# Side-chain substitutions in a minibinder against IF-1

The target is bacterial translation initiation factor IF-1: MRKPRRSSGGGSRGKGRPPREREERAPKEDVIEIDGVVAETLPNAMFRVEIEGGHKVLAHISGKMRMNFIRILPGDAVKVELSPYDLTRGRITSRYK

The starting design is a 94-residue minibinder: NGIEKRNKERVKEIIEILSAAFRSRWDVMDKKELKRYLKRNLKGLFEMLKKNGLDLKKYEKFAAKVVREELPDPDIRKGFLEVLKQAREEVANE

A model of the two together, with the target as the first chain:
């Protein structure tokens, strides 16, 4: 029973080796992915997020989330990408429901 | 030296964050999935170290010391340390 979920997605390329969409879209080796909870909203689509371990980071939403008008509220569980070069700042890439 | 001290402090912070995440998920997440999550993040750390020309094995030993301080439960600690070694080995072989 296959619904034609047909890839309403973009690239029409099958899976081959070369570019798998996930690999291409995921930031590469220079990020730390961590879950957190939004503590407060800030101006300019910024958010203070308390990540696992109790640290707080200043995060912006990803361009993809901004383009899709994803709304982030205090209390939301989110996935955050941290730079290993600056752990006080991050990028929200998903909202968990 | 000041540069090495700063590098170790950065690594310590990353390991503390990942240890907390690993501990908090240990009883509620599939262990295979949890270890895969951890390995992906630890490989990111080792890739950064490699790009900066730093000795991966030396920093793995330092990270392991931090893990032993952060994870008192021996099963959780063993699980983390296994993935830490695997992540370093995989990045070293890339």
């Amino acid at each position: 029973m296959r619904k034609p979920r047909r890839s309403s997605g973009g690239g029409s390329r099958g899976k081959g080796r070369p570019p798998r969409e996930r690999e291409e879209r995921a930031p590469k080796e220079d990020v730390i992915e961590i879950d957190g909870v939004v503590a407060e909203t800030l101006p300019n689509a910024m958010f203070r997020v308390e990540i696992e371990g109790g640290h707080k980071v200043l995060a912006h939403i990803s361009g993809k989330m901004r383009m899709n008008f994803i709304r982030i509220l205090p209390g939301d569980a989110v996935k955050v990408e941290l730079s290993p070069y600056d752990l006080t700042r991050g990028r929200i890439t998903s909202r968990y429901k | 030296n000041g540069i090495e001290k700063r590098n170790k402090e950065r690594v310590k912070e990353i390991i503390e964050i990942l240890s907390a995440a690993f501990r908090s998920r240990w009883d509620v997440m599939d262990k295979k999935e949890l270890k895969r999550y951890l390995k992906r993040n630890l490989k990111g750390l080792f890739e950064m170290l490699k790009k900066n020309g730093l000795d991966l094995k030396k920093y793995e030993k330092f990270a392991a010391k931090v893990v032993r301080e952060e994870l008192p439960d021996p099963d959780i600690r063993k699980g983390f340390l296994e993935v830490l070694k695997q992540a370093r080995e995989e990045v070293a072989n890339e």

The site on the target combines strand residues I32, E33, I34, D35, I51 and H55 with loops that include D30, V31, E52, G53 and P84 through L87. Two binder helices lie against it. Every structure and binding change described here comes from computation, and none from experiment.

## R25→M

Binder R25, in helix 1, forms salt bridges with target D35 and E52. Is methionine here likely to hurt the interaction?

Yes, it is predicted to hurt. The variant has no reliable modelled placement on the target, but a neutral side chain cannot form either salt bridge, which probably accounts for the loss.

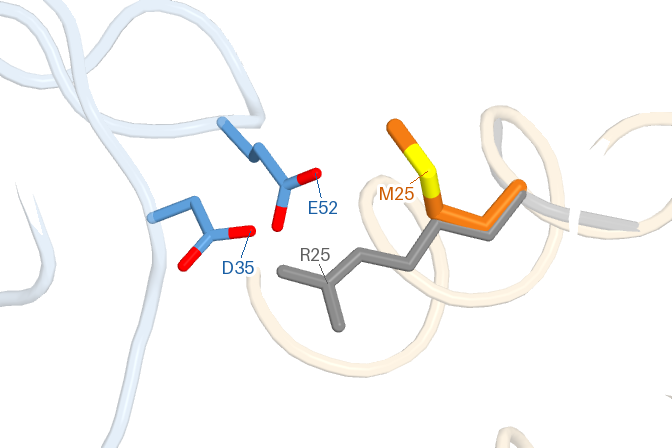
R25→M overlaid on the earlier pose, with the old side chain gray, the new one orange, and target D35 and E52 blue. Here and below, any dashes link polar atoms that lie close in one sampled model; the text goes by what most predictions agree on, which may be fewer bonds.

## N41→Q

Binder N41, in helix 2, rests against target I32 and E33 and hydrogen-bonds to the E33 backbone. Does lengthening it to glutamine damage binding?

It does; predicted binding suffers, and the binder's position becomes uncertain. The amide survives, but an extra methylene may make it harder to seat in this design.

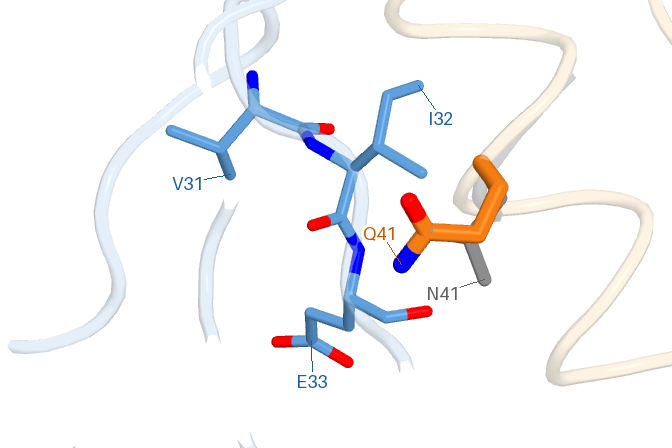
N41→Q overlaid on the earlier pose, beside target V31, I32 and E33.

## R10→E

Binder R10, in helix 1, lies against target Y85. Is glutamate here bad news for binding?

Yes, computed binding falls, and no dependable pose emerges. Reversing the charge beside a target loop that contains D86 may introduce repulsion.

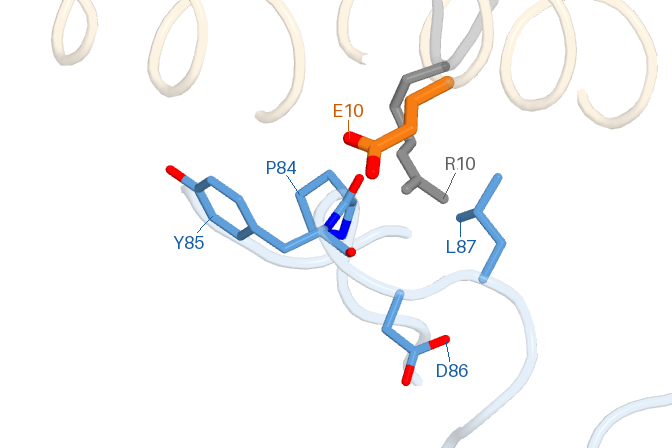
R10→E overlaid on the earlier pose, beside target P84, Y85, D86 and L87.

## N41→L

Return to binder N41 and its hydrogen bond to the target's E33 backbone. Would leucine make binding worse or better?

Worse, by prediction, with the docking left unresolved. Leucine is close to asparagine in size, but its side chain cannot hydrogen-bond, which suggests that filling the space is not enough.

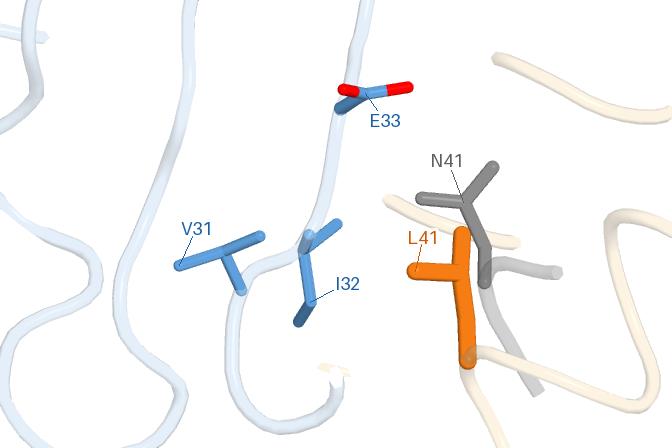
N41→L beside target V31, I32 and E33.

## R25→E

Binder R25 pairs with the carboxylates of target D35 and E52. In what direction, if any, would glutamate move binding?

Downward, in the calculation. No trustworthy arrangement results, but placing a third carboxylate beside those two plausibly turns attraction into repulsion.

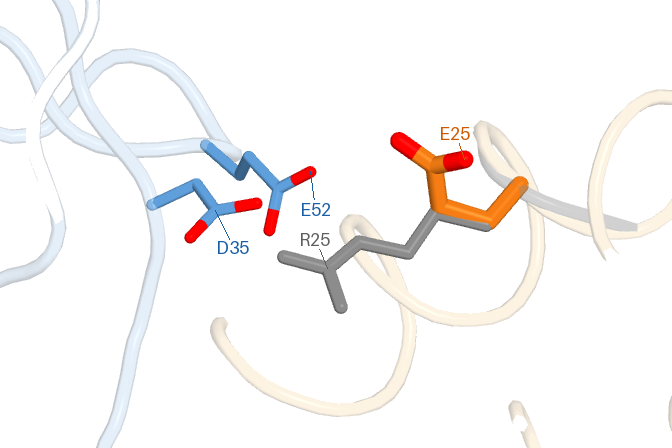
R25→E overlaid on the earlier pose, beside target D35 and E52.

## A21→Y

Binder A21, in helix 1, sits against target E52. Is tyrosine likely to hurt the interaction?

Yes, binding is expected to weaken. The model cannot place this variant with confidence; perhaps a spot that suits a methyl group has no room for an aromatic ring.

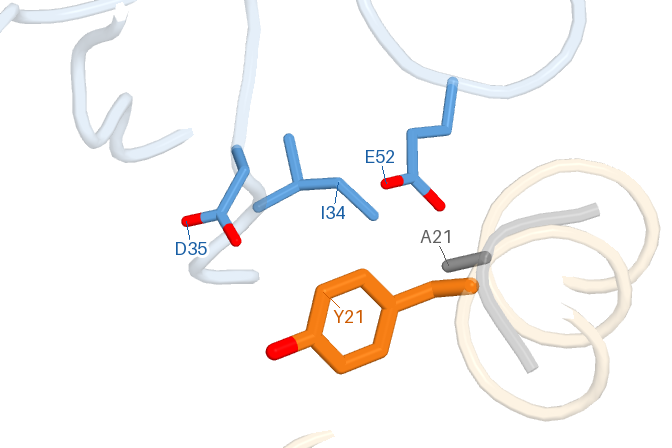
A21→Y beside target I34, D35 and E52.

## N41→R

Binder N41 touches target I32 and the acidic E33. Does arginine here damage binding?

It does; modelled binding declines, without a settled pose. Although E33 is negative, asparagine bonds to its backbone, and a long, charged side chain may be poorly shaped for that job.

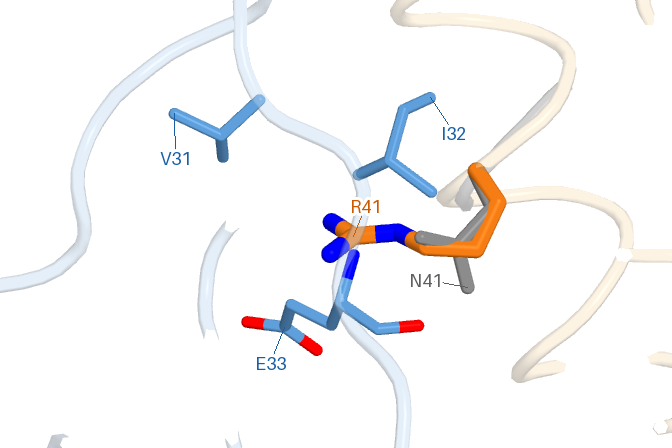
N41→R overlaid on the earlier pose, beside target V31, I32 and E33.

## A20→E

Binder A20, in helix 1, only grazes target G53. Is glutamate here bad news?

Yes, predicted binding suffers. The geometry is uncertain, though added bulk and negative charge near target E52 are reasonable suspects. The starting sequence remains the best design so far.

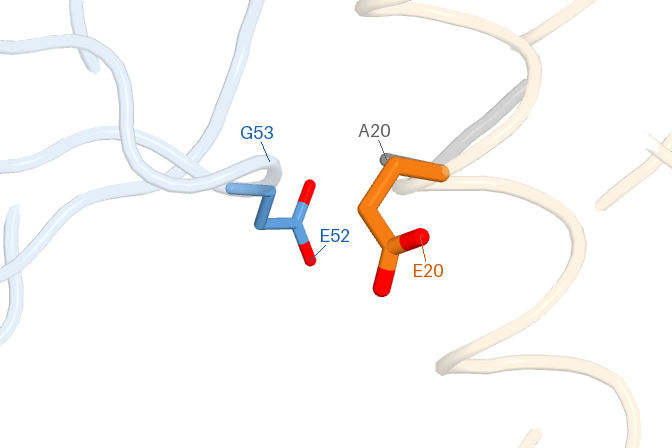
A20→E overlaid on the earlier pose, beside target E52 and G53.

## E47→R

Binder E47, in helix 2, rests against target E29. Would arginine make binding worse or better?

Better, according to the prediction, and R47 is carried forward. The arginine only brushes target D30, while binder R10 gains contact with target P84. With so little direct contact, the likely benefit is electrostatic: a positive charge replaces a negative one beside two target acids.

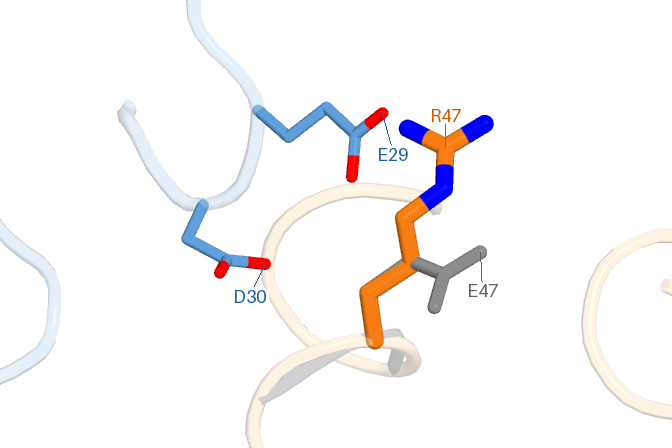
E47→R beside target E29 and D30, with the old binder overlaid on the new pose.

## R25→K

In the best design so far, binder R25 still bridges to target D35 and E52. Which way, if any, would lysine move binding?

Upward, as computed, so K25 joins R47. Lysine keeps both salt bridges. Together with the methionine and glutamate variants, this points to positive charge as the requirement, although the contacts do not explain why lysine beats arginine.

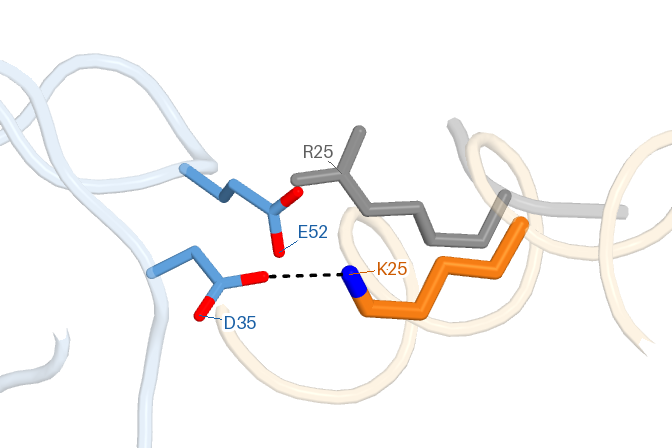
R25→K beside target D35 and E52.

## N41→Q alongside K25 and R47

Binder N41 now touches target I32 and still bonds to the E33 backbone. Is glutamine likely to hurt the interaction in this setting?

No, predicted binding stays about the same, and N41 is retained. Glutamine keeps the backbone hydrogen bond but gives up the I32 contact. The same substitution hurts the starting design, so the improved surroundings may let the interface tolerate a longer amide.

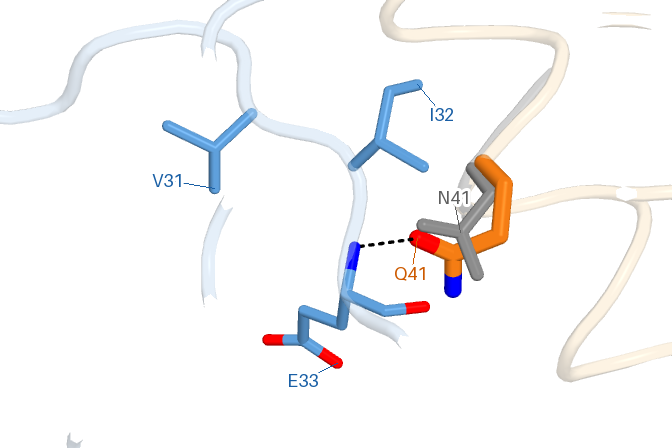
N41→Q beside target V31, I32 and E33.

## I14→F

Binder I14, in helix 1, nestles among target I32, P84 and L87. Does phenylalanine damage binding?

It does; predicted binding drops sharply, and no convincing pose remains. Both side chains are hydrophobic, so shape is the probable cause: a broad, rigid ring may not fit where branched isoleucine does.

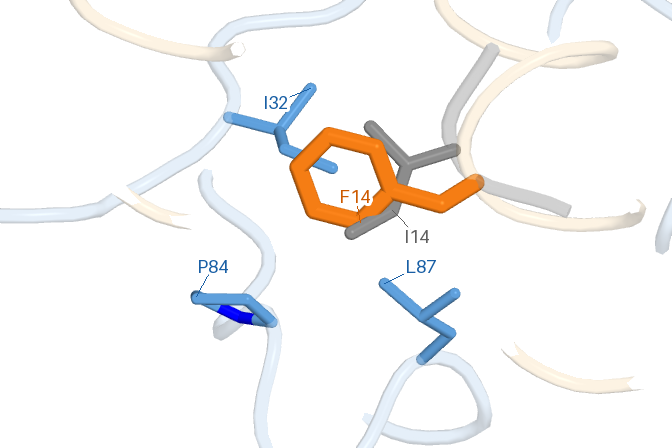
I14→F beside target I32, P84 and L87.

## K51→E

Binder K51, in helix 2, forms a salt bridge with target D30. Is glutamate here bad news?

Yes, modelled binding weakens. Glutamate finds a hydrogen bond to target Y85, but the salt bridge disappears, and binder R10 loses both its packing against target P84 and a hydrogen bond to that residue's backbone. The new bond apparently cannot offset these losses and an extra acid near D30.

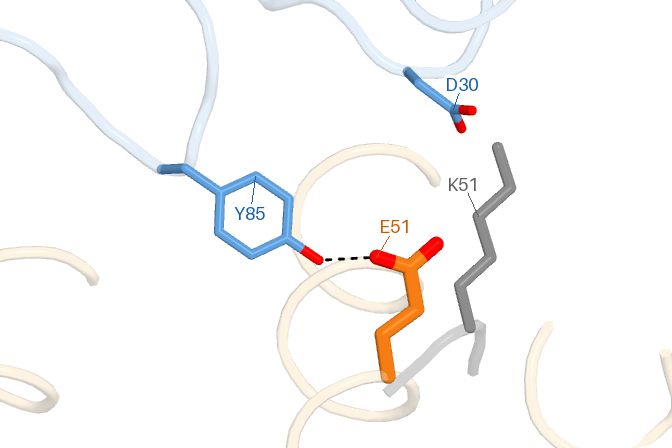
K51→E beside target D30 and Y85.

## N52→M

Binder N52, in helix 2, hydrogen-bonds to target Y85. Would methionine make binding worse or better?

Neither; computed binding is about the same, and N52 stays. Methionine makes no lasting contact with the target, and binder R10 loses its packing against target P84. This suggests that the hydrogen bond from N52 contributes little.

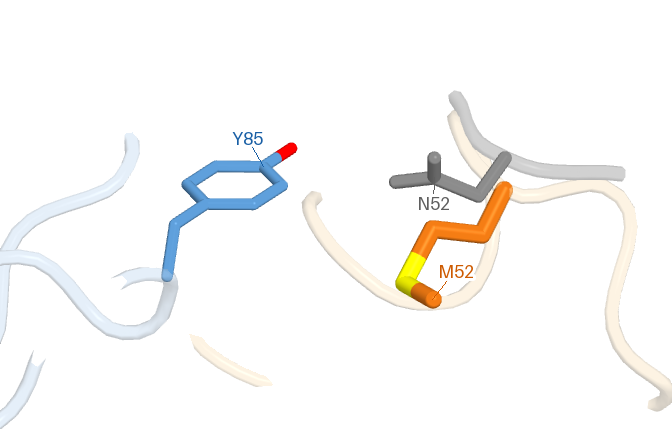
N52→M beside target Y85.

## R10→E alongside K25 and R47

In the best design so far, binder R10 lies against target P84 and Y85 and hydrogen-bonds to the P84 backbone. In what direction, if any, would glutamate move binding now?

Steeply downward, by prediction. Glutamate only skims target P84, Y85 and L87. Its shorter side chain cannot donate a hydrogen bond to a backbone carbonyl, and the losses in both settings suggest that this loop suits arginine's reach and charge.

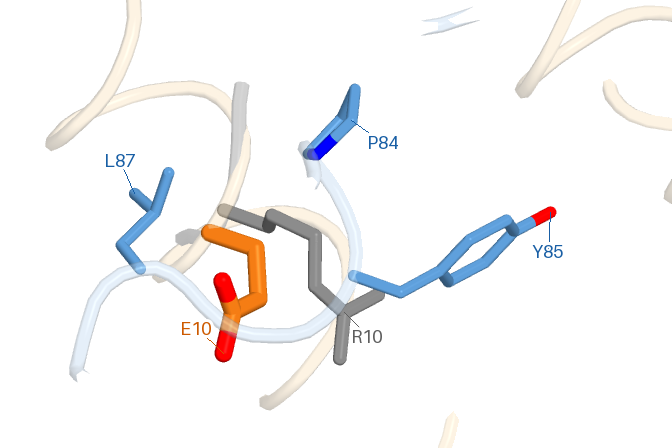
R10→E beside target P84, Y85 and L87.

## G44→V

Binder G44, in helix 2, makes only glancing contact with target E29 and D30. Is valine likely to hurt the interaction?

No, it is predicted to help a great deal, and V44 is kept. Valine presses against target D30, V31, I32 and P84, probably filling a gap that glycine leaves open. Replacing flexible glycine may also steady the helix.

Other contacts shift too. Binder R40 gains a hydrogen bond to the target's V31 backbone. Binder R10 gains one to the target's Y85 backbone and trades packing against P84 for packing against L87.

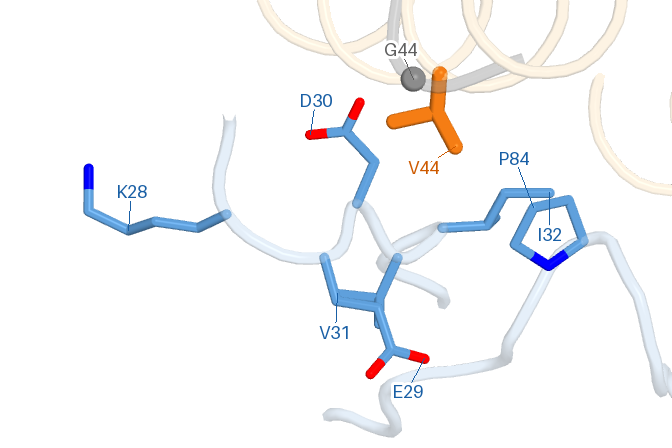
G44→V beside target K28, E29, D30, V31, I32 and P84.

## The design with R25→K, G44→V and E47→R

The best design overall carries these three substitutions and is predicted to bind far better than the start, with a confidently modelled interface.

Its sequence is: NGIEKRNKERVKEIIEILSAAFRSKWDVMDKKELKRYLKRNLKVLFRMLKKNGLDLKKYEKFAAKVVREELPDPDIRKGFLEVLKQAREEVANE

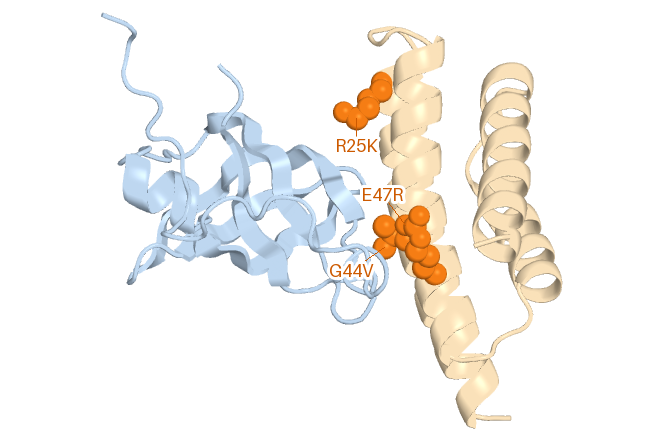
The whole final complex, with the target pale blue, the binder pale orange, and the side chains that differ from the start as orange spheres.

## What does IF-1 want from a binder?

At the center, the predictions favor compact, branched hydrophobic side chains: binder I14 and V44 both meet target I32 and P84. Binder I17 extends the packing to target I34, I51 and H55, and binder M48 covers target P84 and Y85, though no variant tests either position.

Near the target's acids, the predictions favor positive charge. Binder K25 pairs with target D35 and E52, and in the final complex binder R47 takes over from K51 in the salt bridge to target D30.

They also favor side chains that donate hydrogen bonds to the target's backbone: arginine at binder position 10 for P84 and Y85, and an amide at 41 for E33, with asparagine the safer choice. Binder position 52 appears more forgiving.

What they disfavor on the binder is glutamate at 10, 20, 25, 47 or 51, neutral methionine at 25, leucine or arginine at 41, and bulky aromatic rings at 14 or 21.